Substitutions in a minibinder designed against a universal stress protein

Target, a universal stress protein from a Hyphomicrobiales bacterium: MYNRLLVPIDLGDTESLDNALPTAAALATGADAEVHVMTVVPTAGMAVVSSYLPEGFADRAMDGARETLTKVLEEKKALCGPVTLKGHVTKGSVYQEILHTADALNCDAIVMTAHSPDLKDYLLGPNAARVVRHAKQSVMVIRAP

Starting binder, 63 residues: SLEEKRKEGEKEAREIRERLEKAGISVLDIEVEPKNDKSPVFVFHIDLDEKKLKELVEKLEKQ

Modelled complex:
């Protein structure tokens, strides 16, 4: 079905991959398809307060995110079966980085997880809502219990 | 036409359900939200608990 699927995640909620990775892999066209997991270190609101942060804080946050994502993907790679699994860490505005990465990687789908009991509320957060609104790619919103 | 895009989106939603069910991922519901000049949004609710996840991992590891 899809050749390149983007799975944006929050590193505070890596359990979302337990639903997102098997789903993305099942929708992949075959072993040549790729599942790309990404996370964004949010820096858009930090310009005002950046002078109060220790020197090197942003770089350490990026390094920590890369280390965490690498470990999480190693732990969960079996969920993708034979489908290629790659990780990416970016920084900036969360929804803009998701949209940019989807375009830069030539993704044809974005797979997102929503934790919502309301059937009419397909998105829980403002970043996910903006991704759904603005993405050119197919967007898949998984609602899990 | 809009009706043709809606029918294509509904067909794709059925294919998504079939692929997920074949992979062992039960789909409780799936809805399609069309967007104007963009690909649709598929919203679906899956039943994939810890027990089913372990069974899926075992199945994939045997491949």
């Amino acid at each position: 079905m899809y050749n390149r699927l983007l799975v944006p995640i929050d590193l505070g909620d890596t359990e979302s991959l337990d639903n997102a990775l098997p789903t993305a892999a099942a929708l992949a066209t075959g072993a040549d398809a790729e599942v790309h997991v990404m996370t964004v270190v949010p820096t858009a609101g930090m310009a005002v307060v950046s002078s109060y942060l220790p020197e090197g804080f942003a770089d350490r946050a990026m390094d920590g995110a890369r280390e965490t994502l690498t470990k999480v993907l190693e732990e969960k790679k079996a969920l993708c079966g034979p489908v290629t699994l790659k990780g990416h860490v970016t920084k900036g505005s969360v929804y803009q980085e998701i949209l940019h990465t989807a375009d830069a990687l030539n993704c044809d789908a974005i797979v997102m997880t929503a934790h919502s009991p309301d059937l009419k509320d397909y998105l829980l957060g403002p970043n996910a809502a903006r991704v759904v609104r603005h993405a050119k790619q197919s967007v898949m919103v998984i609602r899990a219990p | 036409s809009l009706e043709e895009k809606r029918k294509e989106g509904e067909k794709e939603a059925r294919e998504i359900r079939e692929r997920l069910e074949k992979a062992g991922i039960s789909v409780l519901d799936i809805e399609v939200e069309p967007k104007n000049d963009k690909s649709p949004v598929f919203v679906f609710h899956i039943d994939l608990d810890e027990k089913k996840l372990k069974e899926l991992v075992e199945k994939l590891e045997k491949q």

All structures and outcomes reported here were predicted by a structural model and, though plausible, were not verified by experiment.

The site centered on the target strand from Ser138 to Arg143, which paired with the binder's second strand through backbone hydrogen bonds. The binder's first helix covered target Met1, Tyr2, Thr23 and Leu27, while its second helix lay against target Asp18, Pro22, Leu79 and Gly81. Each variant was compared with the baseline, the best design up to that point.

1. H45D made no appreciable difference in the prediction and was not retained. On the binder's second strand, His45 had rested against target Arg143. Aspartate kept that contact and added a salt bridge, whose benefit may have been offset by the cost of stripping water from the charges.

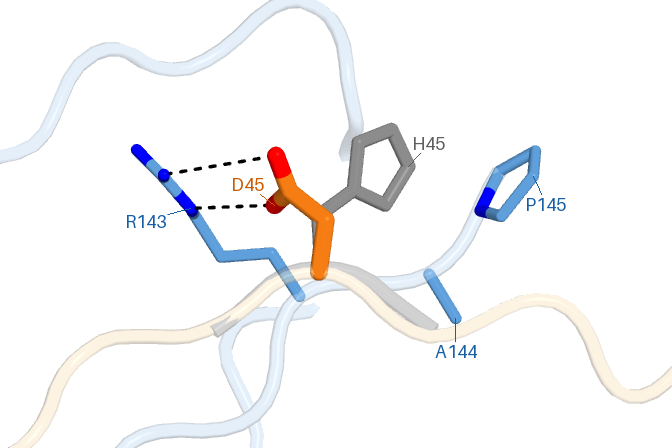
H45D near target Arg143, Ala144 and Pro145, with the old side chain in gray, the new one in orange and target residues in blue. Here and below, any dashes link polar atoms that lie close in one sampled model; some don't hold up in repeat predictions, and the text doesn't count them.

2. L60Y came out far ahead in the prediction and became the baseline. Leu60, in the binder's second helix, had touched only target Gly81, whereas tyrosine spanned Cys80, Gly81 and Pro82. Binder Val57 also gained contact with target Ala78. The broad ring probably suited this patch, where glycine leaves the backbone accessible and proline offers a nonpolar face.

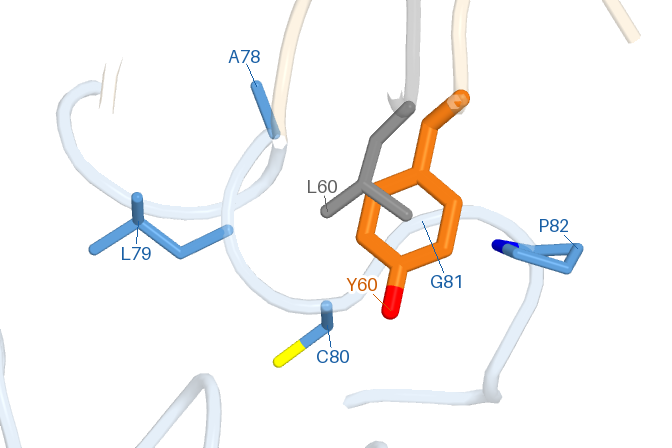
L60Y beside the target segment from Ala78 to Pro82.

3. E12R+V43L underperformed badly in silico. In the binder's first helix, Arg12 traded the glutamate's hydrogen bond to target Tyr2 for packing on Met1 and a bond to its backbone. On the second strand, Leu43 kept target Tyr122 and Val141 but lost Arg143. Binder Pro40 also lost its backbone bond to target Val139, and binder Phe44 its contacts with target Thr23 and Ile142. The strand appeared less well seated, though neither substitution could be blamed alone.

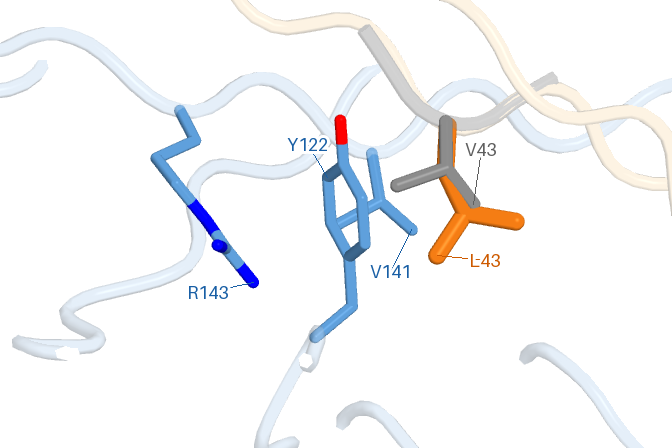
V43L with target Tyr122, Val141 and Arg143.

4. V43I was computed to be neutral, leaving the baseline unchanged. Like valine, isoleucine is branched near the backbone and well suited to a strand. It met the same target residues, Tyr122, Val141 and Arg143, and its extra carbon found no new partner.

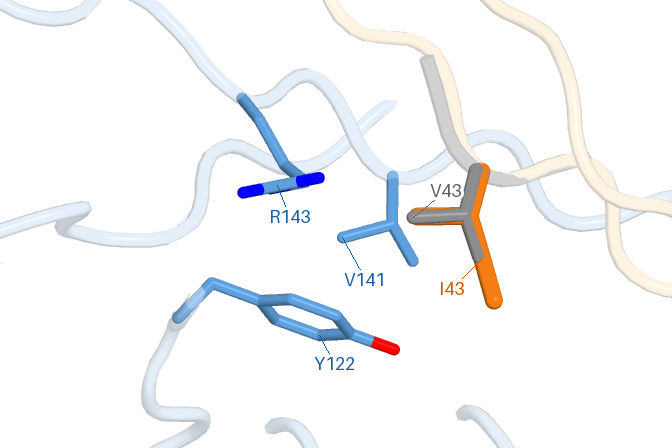
V43I against target Tyr122, Val141 and Arg143.

5. F44Y finished level with the baseline and was not kept. Binder Phe44 had nestled among target Thr23, Met140 and Ile142, with backbone bonds to Val141 and Arg143. The pose shifted, and Tyr44 instead bonded to target Val139 and Val141 and touched Met140. These had been the partners of binder Phe42, suggesting that the strand slipped by two residues. Among other changes, binder Glu31 gained a salt bridge to target Arg143 and binder Ser39 lost contacts, effects that may have cancelled.

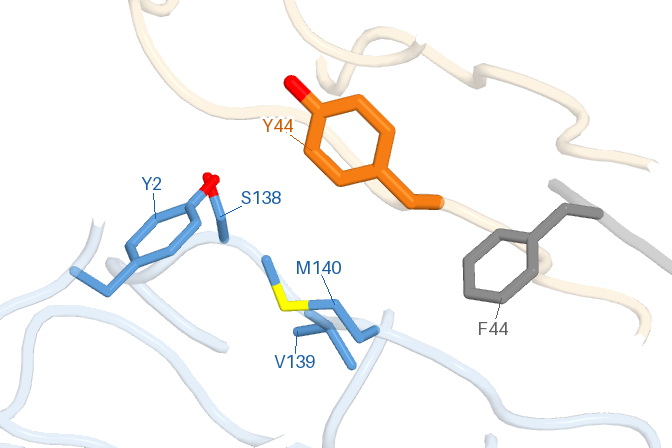
F44Y near target Tyr2, Ser138, Val139 and Met140, with the old binder laid onto the new pose.

6. The predicted effect of R19Q was negative. Arg19, in the binder's first helix, had leaned on target Leu27. Glutamine preserved this contact, reached Thr29 and hydrogen-bonded to the Ala26 backbone, so the contacts did not explain the decline.

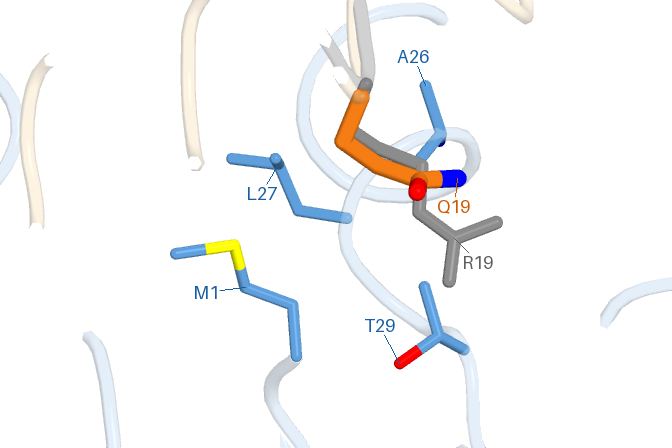
R19Q with target Met1, Ala26, Leu27 and Thr29.

7. E33D+V43F left the prediction essentially unchanged and was set aside. On the binder's first strand, the shorter Asp33 gave up a hydrogen bond to target Tyr122. Binder Phe43 touched target Tyr122 and Val141 but no longer Arg143, while the backbone of binder Phe44 gained a bond to Tyr122. Position 43 thus accommodated a large ring, at least in this pairing.

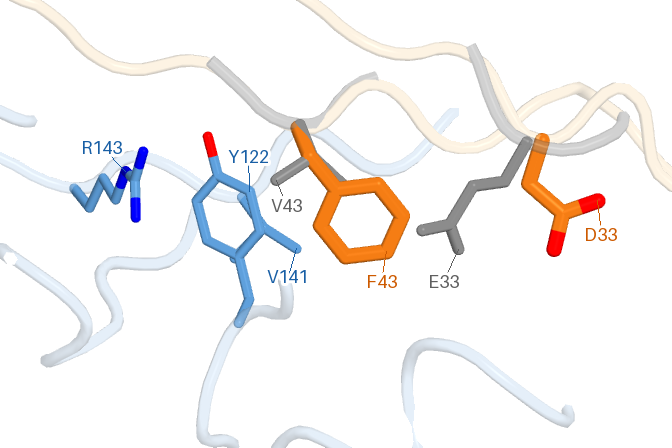
V43F and E33D near target Tyr122, Val141 and Arg143.

8. F42V+L48R was computed to be strongly unfavorable. Binder Val42 maintained the strand pairing but lacked the phenylalanine's contact with target Met140. In the following loop, Arg48 exchanged the leucine's packing on target Pro22 for a salt bridge to Asp18. Second-helix contacts rearranged, and binder Pro40 lost its backbone bond to target Val139. Reduced nonpolar packing at either position was a plausible cause.

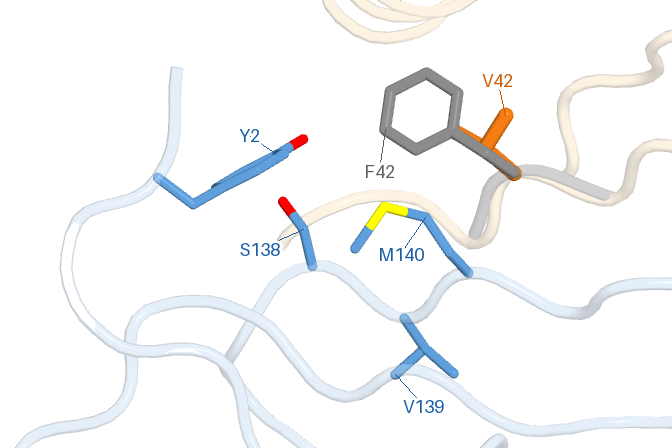
F42V beside target Tyr2, Ser138, Val139 and Met140.

9. E12S came out behind in the prediction. Binder Glu12 had hydrogen-bonded to target Tyr2, whereas serine made no lasting contact. It was probably too short to span the gap, and this single substitution supported a useful role for the glutamate.

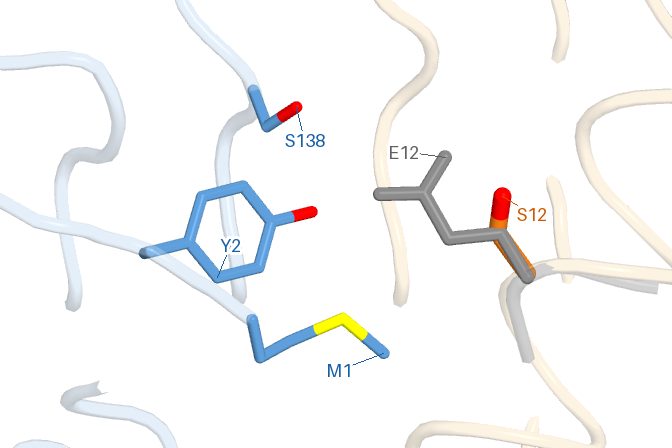
E12S with target Met1, Tyr2 and Ser138.

10. S39Q+Y60L had a large negative predicted effect. In the loop before the binder's second strand, Gln39 kept the backbone pairing with target Lys136 and contacts with Gln137 and Ser138, but replaced the serine's additional bond to Lys136 with packing. Binder Leu60 again reached only target Gly81. Undoing the earlier tyrosine gain could account for much of the drop, leaving the glutamine's share uncertain.

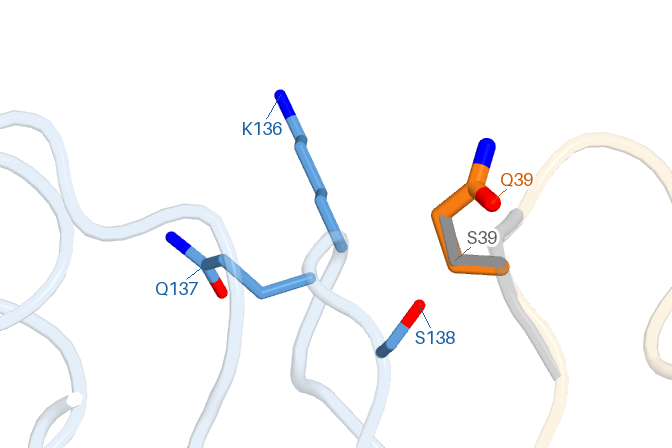
S39Q alongside target Lys136, Gln137 and Ser138.

11. D29Y+S39R fell far behind the baseline in the prediction. On the binder's first strand, Tyr29 made a hydrogen bond to target Arg143 where aspartate had made a salt bridge. Binder Arg39 bonded to target Ser138 but lost both bonds to Lys136. Either the missing charge pair or the disturbed loop pairing could have been responsible.

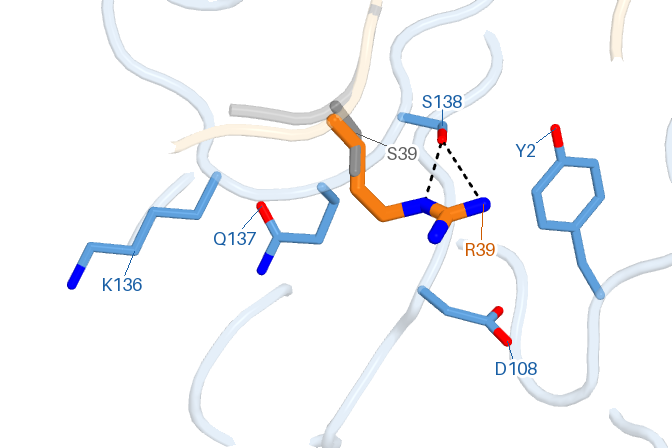
S39R among target Tyr2, Asp108 and Lys136 to Ser138.

12. K38H+S39A outperformed the baseline in silico and replaced it. Binder His38 touched target Ala135 as well as Lys136, the lysine's only partner. Binder Ala39 lost the serine's additional hydrogen bond but retained the backbone pairing and packing, and binder Ile16 gained contact with target Tyr2. Removing a positive charge beside target Lys136 may have helped, although the substitutions were not tested separately.

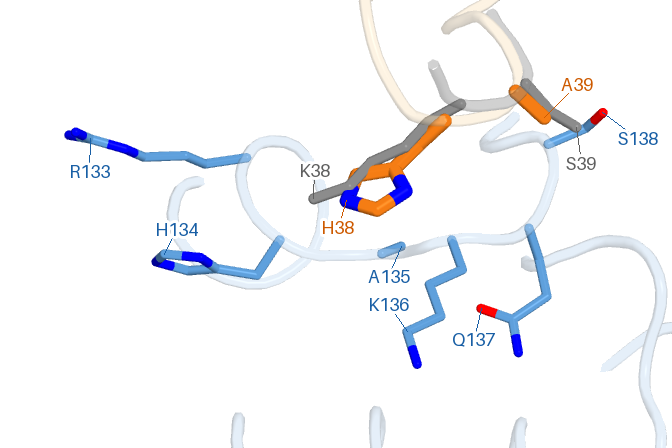
S39A and K38H along the target segment from Arg133 to Ser138.

13. K35D+F44G underperformed by a wide margin in silico. Lys35, in the same binder loop, had donated hydrogen bonds to the backbone of target Val132 and Ala135, a role aspartate could not fill. Binder Gly44 kept its backbone bonds but had no side chain to cover target Thr23, Met140 and Ile142. Both losses were potentially costly, and glycine may also have loosened the strand.

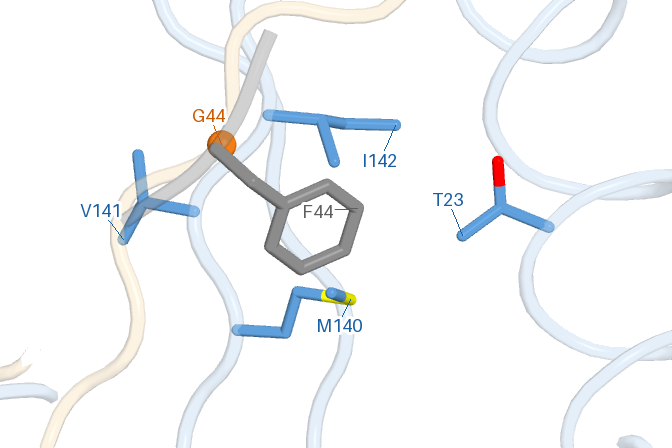
F44G with target Thr23, Met140, Val141 and Ile142.

14. H45T+K59R was computed to be favorable, and both substitutions were carried forward. Binder Thr45 preserved the histidine's packing on target Arg143, added a hydrogen bond to it and reached Pro145, while binder Glu33 lost its bond to target Tyr122. Position 59, in the second helix, made no persistent target contact before or after. Threonine, which also favors strands, was the likelier contributor, but its effect was not isolated.

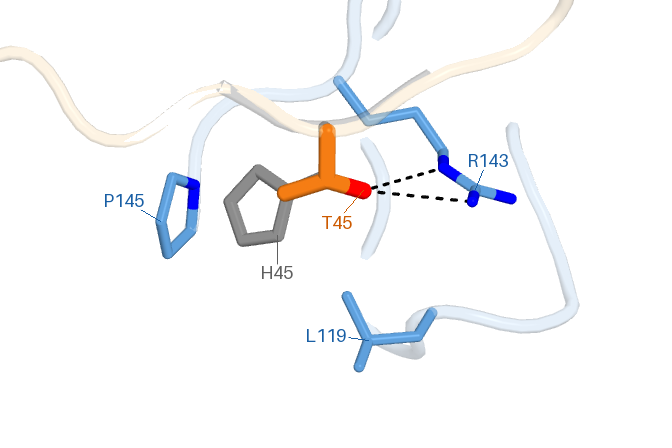
H45T near target Leu119, Arg143 and Pro145.

15. For D29G+V43I, the predicted effect was negative. Glycine removed the salt bridge from binder Asp29 to target Arg143, while Ile43 kept the valine's partners. Binder Phe44 also lost its packing on target Thr23 and Ile142. Because V43I alone had been neutral on an earlier baseline, the glycine was the more probable cause, through lost charge or added flexibility.

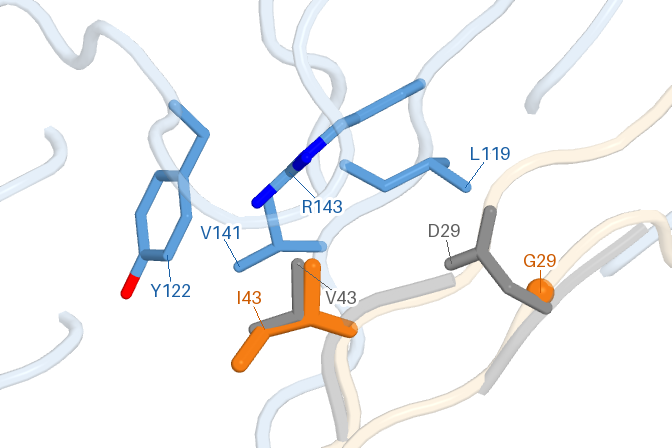
V43I and D29G with target Leu119, Tyr122, Val141 and Arg143.

16. E15K+V43I performed about as well as the baseline and was not adopted. In the binder's first helix, Lys15 lay against target Met1 as glutamate had, suggesting that this contact depended little on charge. Binder Ile43 again reproduced the valine's contacts.

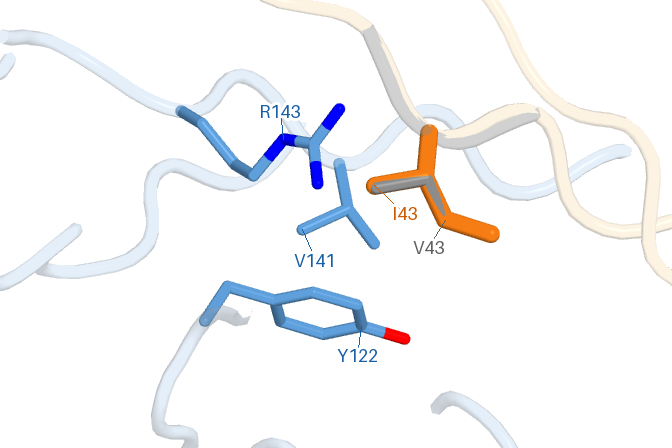
V43I beside target Tyr122, Val141 and Arg143.

The best design was variant 14, which carried K38H+S39A+H45T+K59R+L60Y. It came out far ahead of the starting binder, and its interface was predicted with confidence.

Final binder: SLEEKRKEGEKEAREIRERLEKAGISVLDIEVEPKNDHAPVFVFTIDLDEKKLKELVERYEKQ

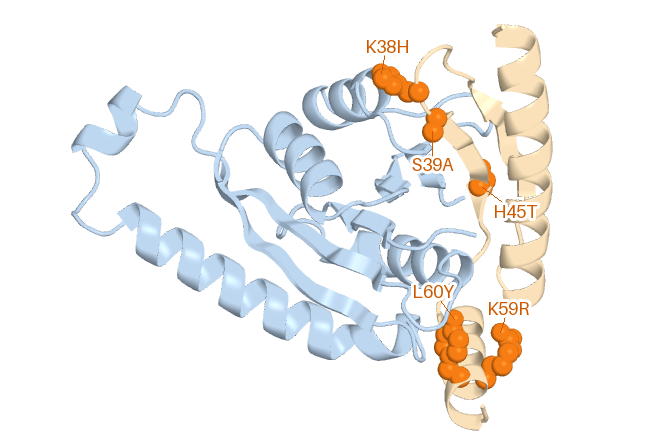
The final complex, with the target in pale blue, the binder in pale orange and side chains that differ from the start as orange spheres.

Overall, the predictions favored a binder whose backbone paired with target Lys136, Val139, Val141 and Arg143. Along that strand, the preferred design had phenylalanines at binder positions 42 and 44 over target Met140 and its neighbors, a nonpolar residue at 43, where valine and isoleucine were equivalent, and threonine at 45. The clearest single gain came from tyrosine at binder position 60, covering target Cys80 to Pro82.

Around this core, the predictions favored keeping binder Glu12 for target Tyr2 and binder Arg19 beside target Leu27. Paired substitutions gave less direct support for an acidic binder residue at 29 facing target Arg143, lysine at 35, histidine at 38 next to a small residue at 39, and leucine at 48. They argued against shrinking the aromatic side chains, removing the polar anchors or disturbing the backbone pairing at binder positions 39 and 40, even when a new hydrogen bond or salt bridge formed in exchange.